The target is a bacterial DUF4440 domain-containing protein, with the sequence: MQQTDLAPDRTQDIQTLEDLNRHYVRSAEQSDAAWYQEHLAEDFLSSHRDGSIVDRAGFLQRISGPYPGTNLQAVDVQIRLVGELALIHAGFRYKSLDGKWGSGRYTDIYARRQQRWLCVSAHFNRF

The starting design is a 63-residue minibinder: SEAERKKRKEIKRLKINLALASAVLANELRAGDGSEANRDLIEALEIQIGRIEARLAEVRASN

Here is the predicted structure of the unmutated complex.
């Protein structure tokens, strides 16, 4: 069969979203707020373990300061395309400042807007 | 050239990150509660800002 499991444009979308996830994770560790300024939608919201919901401006403020750890890694990454939305389900691991490993999971939702994938929602649960 | 374009993009990125980190620092200085966590964050932000400024100077000096 000449066609694989995914159409060519869906294959490109998966590759783009994989790249976005890598940059998302690296940018958190490096406090690269400029990356988020470019890739978070204006209506972005994130939900956090402490019960807070943080909008785009608040998230940019939170990630503009130093990351409290090292070796931040996404693991077990699963990307699902649902129409013009994409869901990234992933675990993460990190080394805290006291030298102990921590972990958690996140779900990010991207929407295709004006021929770009922008993050519209995130949910983080640190274990 | 592509090299000049990449240099301009990196400068823009660093300037954005500097401005945002500086805004966080200004807020912590103005609105912080004086706690140990508040003081620790201020110190960390000052270090981070210094690193961004140094990197910016390096990029501007490169060919």
């Amino acid at each position: 069969m000449q066609q694989t499991d995914l159409a060519p444009d869906r294959t490109q979308d998966i590759q783009t979203l994989e790249d976005l996830n890598r940059h998302y994770v690296r940018s958190a560790e490096q406090s690269d707020a400029a990356w988020y300024q470019e890739h978070l939608a204006e209506d972005f919201l994130s939900s956090h373990r402490d019960g807070s919901i943080v909008d785009r401006a608040g998230f940019l403020q939170r990630i503009s300061g130093p990351y409290p750890g090292t070796n931040l890694q996404a693991v077990d990454v699963q990307i699902r395309l649902v129409g013009e939305l994409a869901l990234i389900h992933a675990g993460f691991r990190y080394k805290s400042l006291d030298g102990k490993w921590g972990s958690g999971r996140y779900t990010d939702i991207y929407a295709r807007r004006q021929q770009r994938w922008l993050c519209v929602s995130a949910h983080f649960n640190r274990f | 050239s592509e090299a000049e374009r990449k240099k301009r993009k990196e400068i823009k990125r660093l300037k954005i990150n500097l401005a945002l980190a500086s805004a966080v620092l200004a807020n912590e200085l103005r609105a912080g509660d004086g706690s140990e966590a508040n003081r620790d964050l201020i110190e960390a932000l000052e270090i981070q800002i210094g690193r961004i400024e140094a990197r910016l100077a390096e990029v501007r000096a490169s060919n």

The site comprises target residues A33, A34, Q37, L60, Q61 and S64 in helices, and S31, D32, G65 and P66 in loops. On the binder's first helix, R13 forms a salt bridge with target D32, and N17 hydrogen-bonds to D32 and the backbone of A33 and A34. Binder I16, L20 and V24 rest against target A34, A33 and Q61, respectively. On the second helix, L45 meets target P66, while Q48 lies against G65 and P66 and hydrogen-bonds to the backbone of S64. All structures and binding effects are computed rather than measured, and may be mistaken.

Each variant is compared with the parent sequence, the best design up to that point, and all mutations are in the binder. The first variant, V24F with L45N and Q48V, is expected to be a much weaker binder. The original residues touch target Q61 and S64 to P66, whereas the variant has no reliable placement, and the loss cannot be assigned to any one mutation.

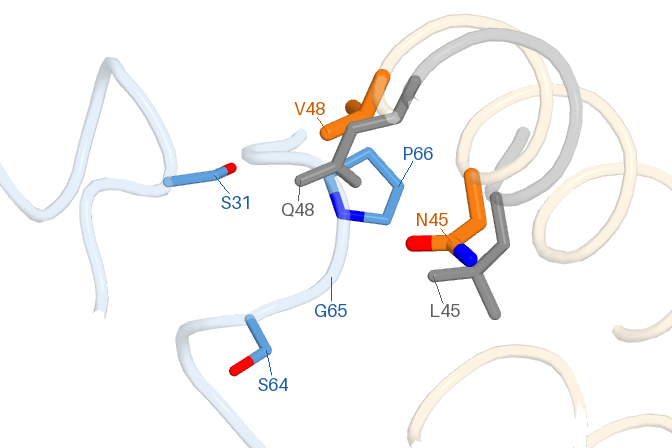
Q48V and L45N are shown with old side chains in gray, new ones in orange, and target S31, S64, G65 and P66 in blue. These views use one predicted model apiece and draw its polar contacts as dashes; a bond that most other predictions lack is treated as absent in the text.

Combining V24S, A44L and L45I is predicted to weaken binding greatly. Serine offers target Q61 less nonpolar surface, and the other mutations reshape the face opposite P66, but without a dependable model of the complex the cause stays open.

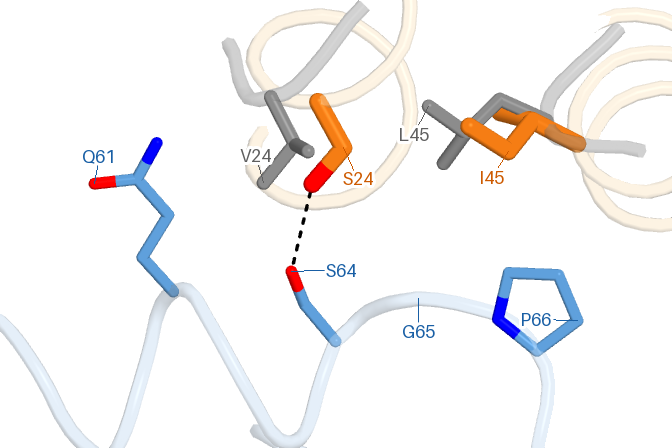
V24S and L45I appear with target Q61, S64, G65 and P66.

With L20I, N27E and Q48N, the modelled interface deteriorates sharply. In the parent sequence, L20 contacts target A33, N27 grazes Q61, and Q48 reaches the S64 backbone. The variant's position is too uncertain to show which contacts survive.

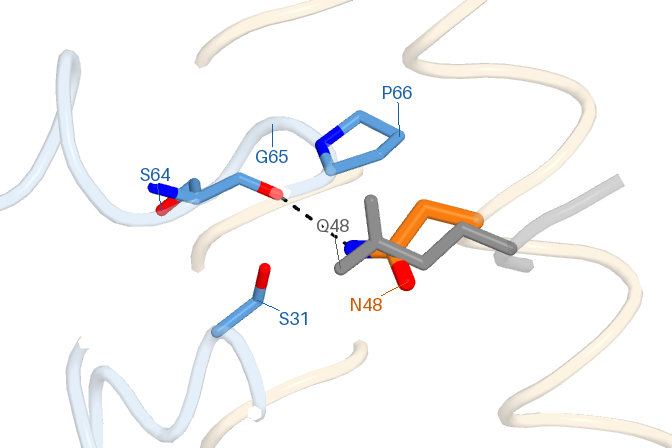
Q48N is drawn beside target S31, S64, G65 and P66.

L20V alone is predicted to bind more weakly. No clear binding mode emerges, but valine is shorter than leucine and branches next to the backbone, so it may cover target A33 less well.

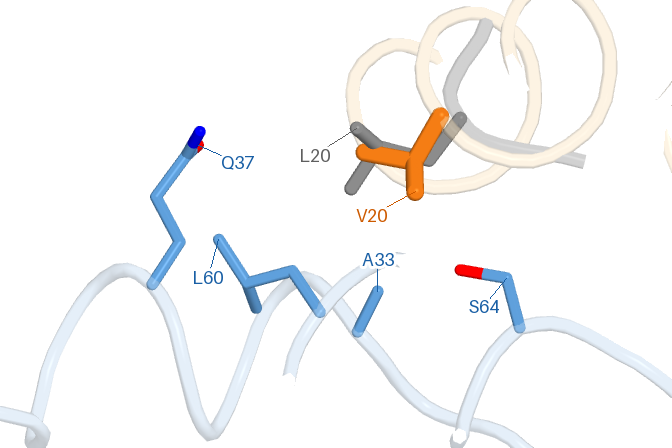
L20V is shown with target A33, Q37, L60 and S64.

N17D is predicted to destabilize the complex severely. Asparagine hydrogen-bonds to both target D32 and the adjacent backbone. Aspartate keeps the shape but loses the amide donor and brings a negative charge toward D32, which probably explains why the variant finds no convincing fit.

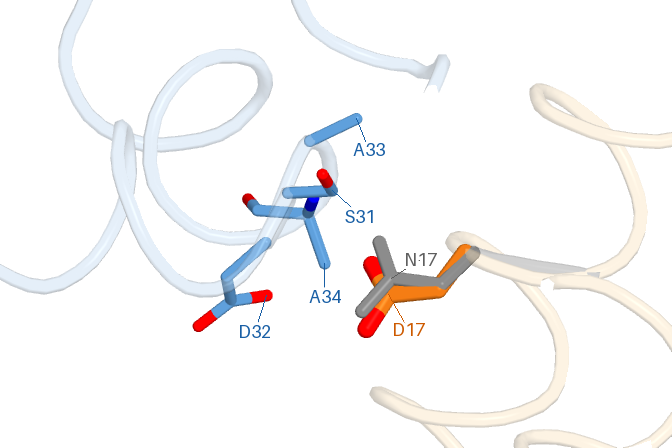
N17D, overlaid on the parent's pose, is shown with target S31 to A34.

The L41Y variant is predicted to bind more tightly. Leucine only brushes target P66, whereas tyrosine rests against it. Aromatic rings pair well with proline rings, a plausible source of the gain, and L41Y enters the parent sequence.

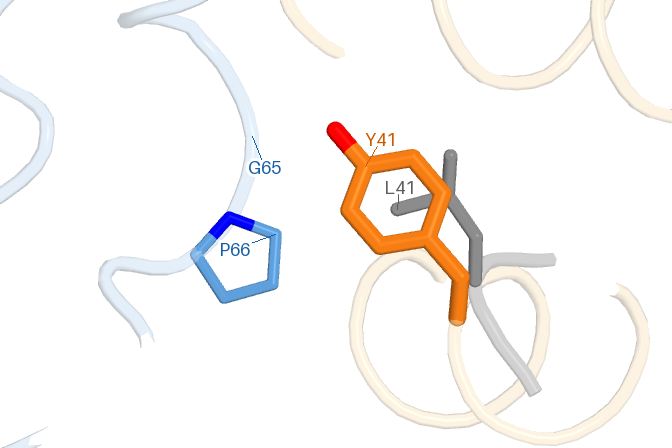
L41Y appears beside target G65 and P66.

Q48F leaves predicted binding about the same. Phenylalanine gives up the hydrogen bond to target S64, keeps G65 and P66, and adds S31. Elsewhere, binder R13 loses contact with target A34, and binder A44 with P66. The new packing may offset these losses, and the parent sequence retains Q48.

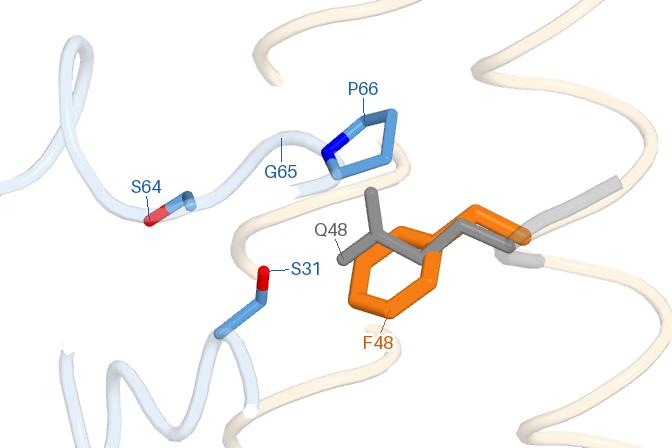
Q48F is drawn with target S31, S64, G65 and P66.

The variant carrying R13W is expected to be a far weaker binder. Arginine lies against target D32 and A34 and pairs with the charge of D32. Tryptophan is bulky and cannot form that salt bridge, and either property could explain why the binder is no longer reliably placed.

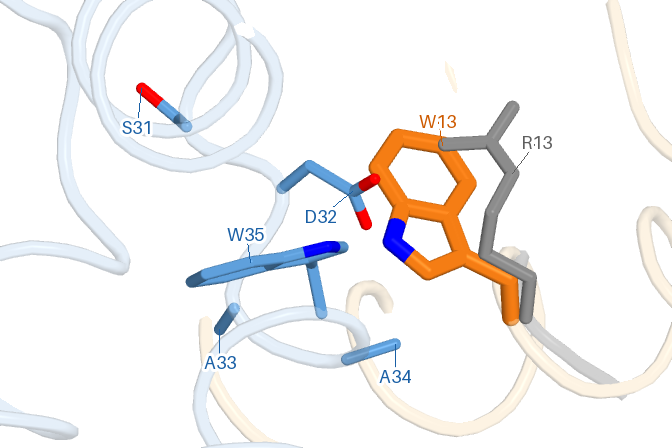
R13W, superimposed on the parent's pose, is shown with target S31 to W35.

L20F is predicted to strengthen binding. Phenylalanine preserves the contact with target A33 and also reaches L60, suggesting that the larger ring bridges two nonpolar residues where leucine covers one. The mutation is carried forward with L41Y.

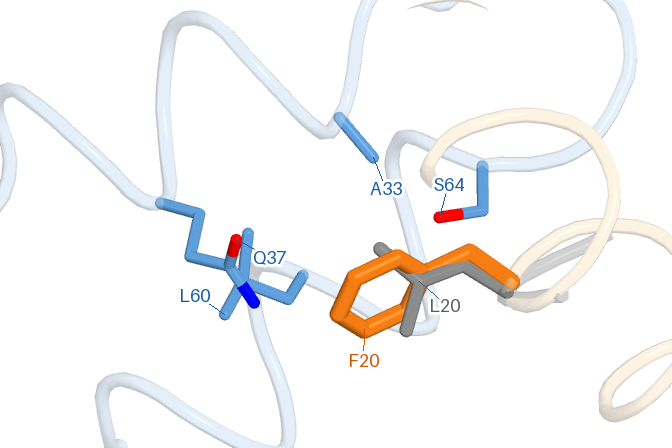
L20F appears among target A33, Q37, L60 and S64.

Together, F20I, N27H and E53Q are predicted to destabilize the complex greatly. The ring spanning target A33 and L60 is removed, and no trustworthy arrangement remains. Binder N27 and E53 have little or no target contact to lose, so F20I is a suspect, although this variant does not isolate it.

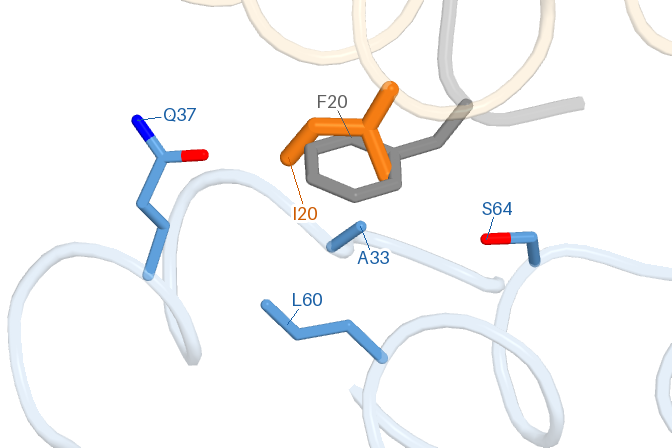
F20I is shown beside target A33, Q37, L60 and S64.

L45I makes no appreciable difference to predicted binding. Both isomers contact target P66, which appears to accept either shape, and binder V24 gains a contact with target S64 without evident benefit. L45 stays in the parent sequence.

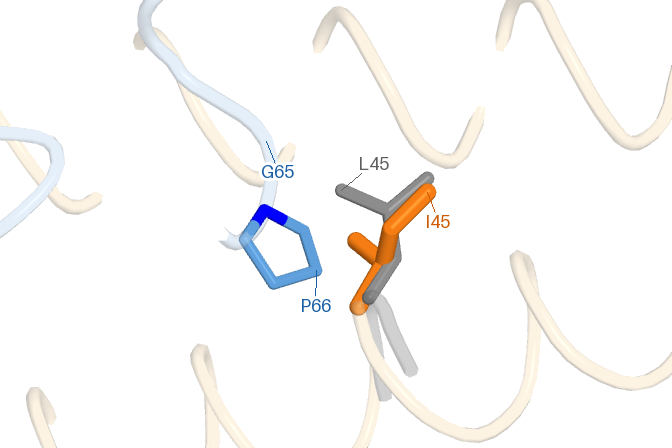
L45I is drawn next to target G65 and P66.

The combination of N17D, A21S and Y41E is predicted to bind much more weakly. It replaces the ring on target P66 with a carboxylate and alters a marginal contact with S64, and its bound position is unresolved. N17D, already damaging alone, could suffice to explain the result.

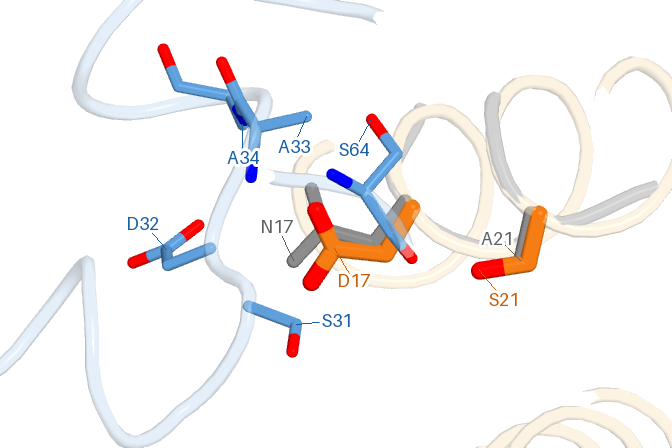
N17D and A21S, overlaid on the parent's pose, appear with target S31 to A34 and S64.

With N27K, E46R and E53Q, the modelled interface improves. The contacts do not explain why: lysine, like asparagine, only skims target Q61, and binder positions 46 and 53 have no persistent partner on the target before or after. The binder's charge shifts in the positive direction, which might help at longer range, but no single mutation can be credited. All three join the parent sequence.

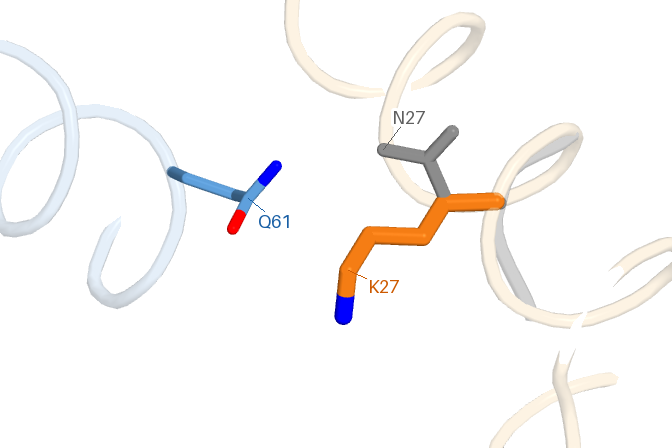
N27K is shown with target Q61.

N17Q is predicted to weaken binding. Glutamine abandons the hydrogen bonds to target D32, A33 and A34, instead bonding to the backbone of Q30 and S31 and leaning on S31. Binder Q48 also gains a hydrogen bond to target S31. The extra methylene seems to carry the amide out of register, with the new bonds an inadequate replacement.

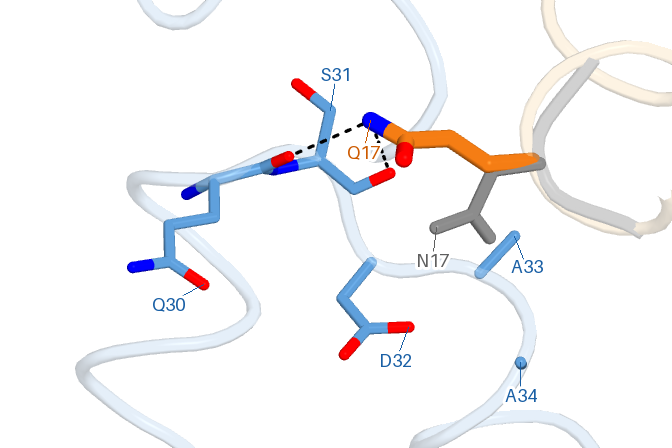
N17Q appears alongside target Q30 to A34.

Introducing R13N, A21R and Y41W yields what is expected to be a much weaker binder. The charge that pairs with target D32 is gone, and larger side chains occupy the positions facing S64 and P66. The complex cannot be modelled with confidence, and these effects cannot be separated.

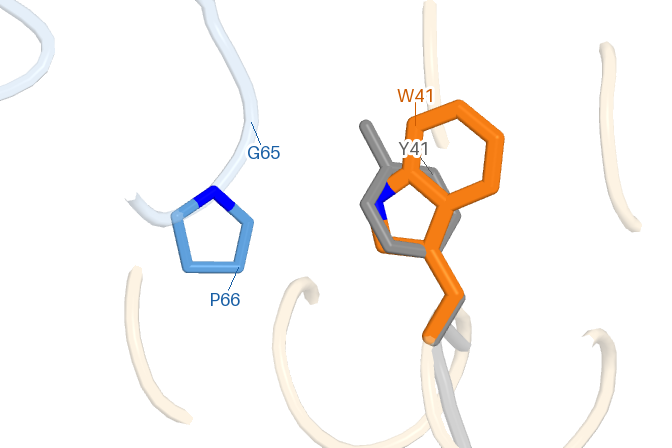
Y41W, superimposed on the parent's pose, is drawn with target G65 and P66.

On its own, F20I makes the modelled interface deteriorate severely. Isoleucine still touches target A33 but misses L60, and binder Y41 and L45 both lose their hold on target P66. The phenylalanine may therefore help seat the whole binder, including its second helix.

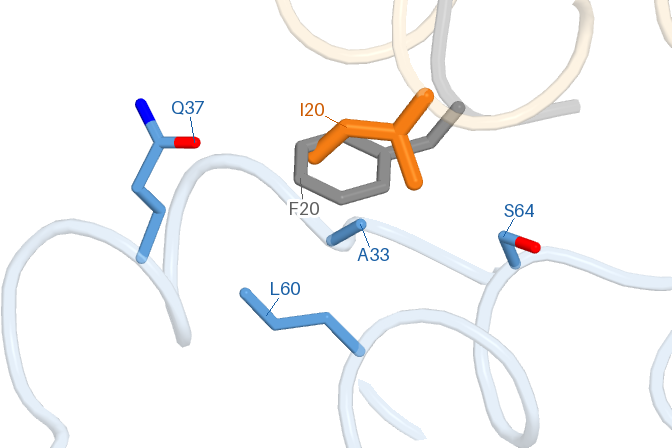
F20I appears with target A33, Q37, L60 and S64.

Q48N is predicted to bind more weakly. The shorter amide loses the hydrogen bond to target S64 and the packing against G65 and P66, making only glancing contact with S31 and S64, although binder Y41 now also meets G65. Since phenylalanine is tolerated without that hydrogen bond, reach to the loop may matter more than the bond itself.

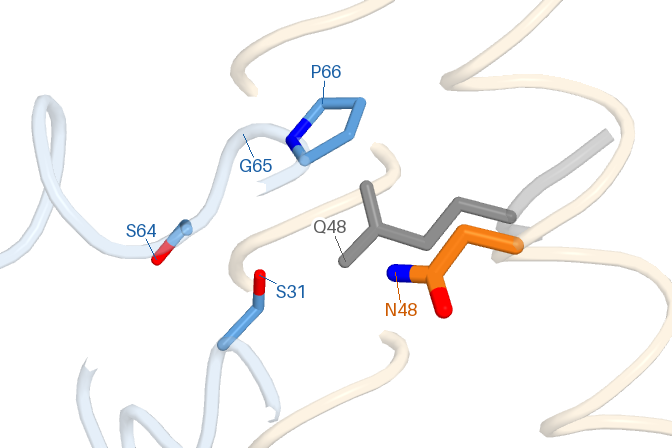
Q48N is shown near target S31, S64, G65 and P66.

The best design carries L20F, N27K, L41Y, E46R and E53Q. Its interface is modelled with confidence, and it is predicted to bind far more tightly than the starting design. Its sequence is: SEAERKKRKEIKRLKINLAFASAVLAKELRAGDGSEANRDYIEALRIQIGRIQARLAEVRASN

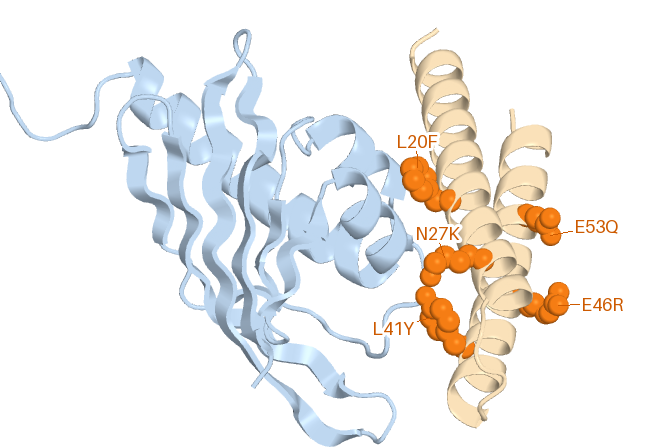
The final complex is shown with the target in pale blue, the binder in pale orange, and side chains that differ from the start as orange spheres.

The predictions favor a binder that combines a polar anchor with two areas of packing. The anchor is binder R13 and N17: a positive side chain for target D32, and a short, neutral amide for D32 and the backbone of A33 and A34. Along the same helix, aromatic F20 spans target A33 and L60, flanked by binder I16 and V24, whose individual contributions are untested. On the second helix, target P66 is best served by tyrosine at position 41, leucine or isoleucine at 45, and a side chain at 48 long enough to reach the loop, such as glutamine or phenylalanine. A more positive surface outside these contacts may also help. The predictions argue against tryptophan at 13, an acidic or longer side chain at 17, β-branched residues at 20, and a shortened amide at 48.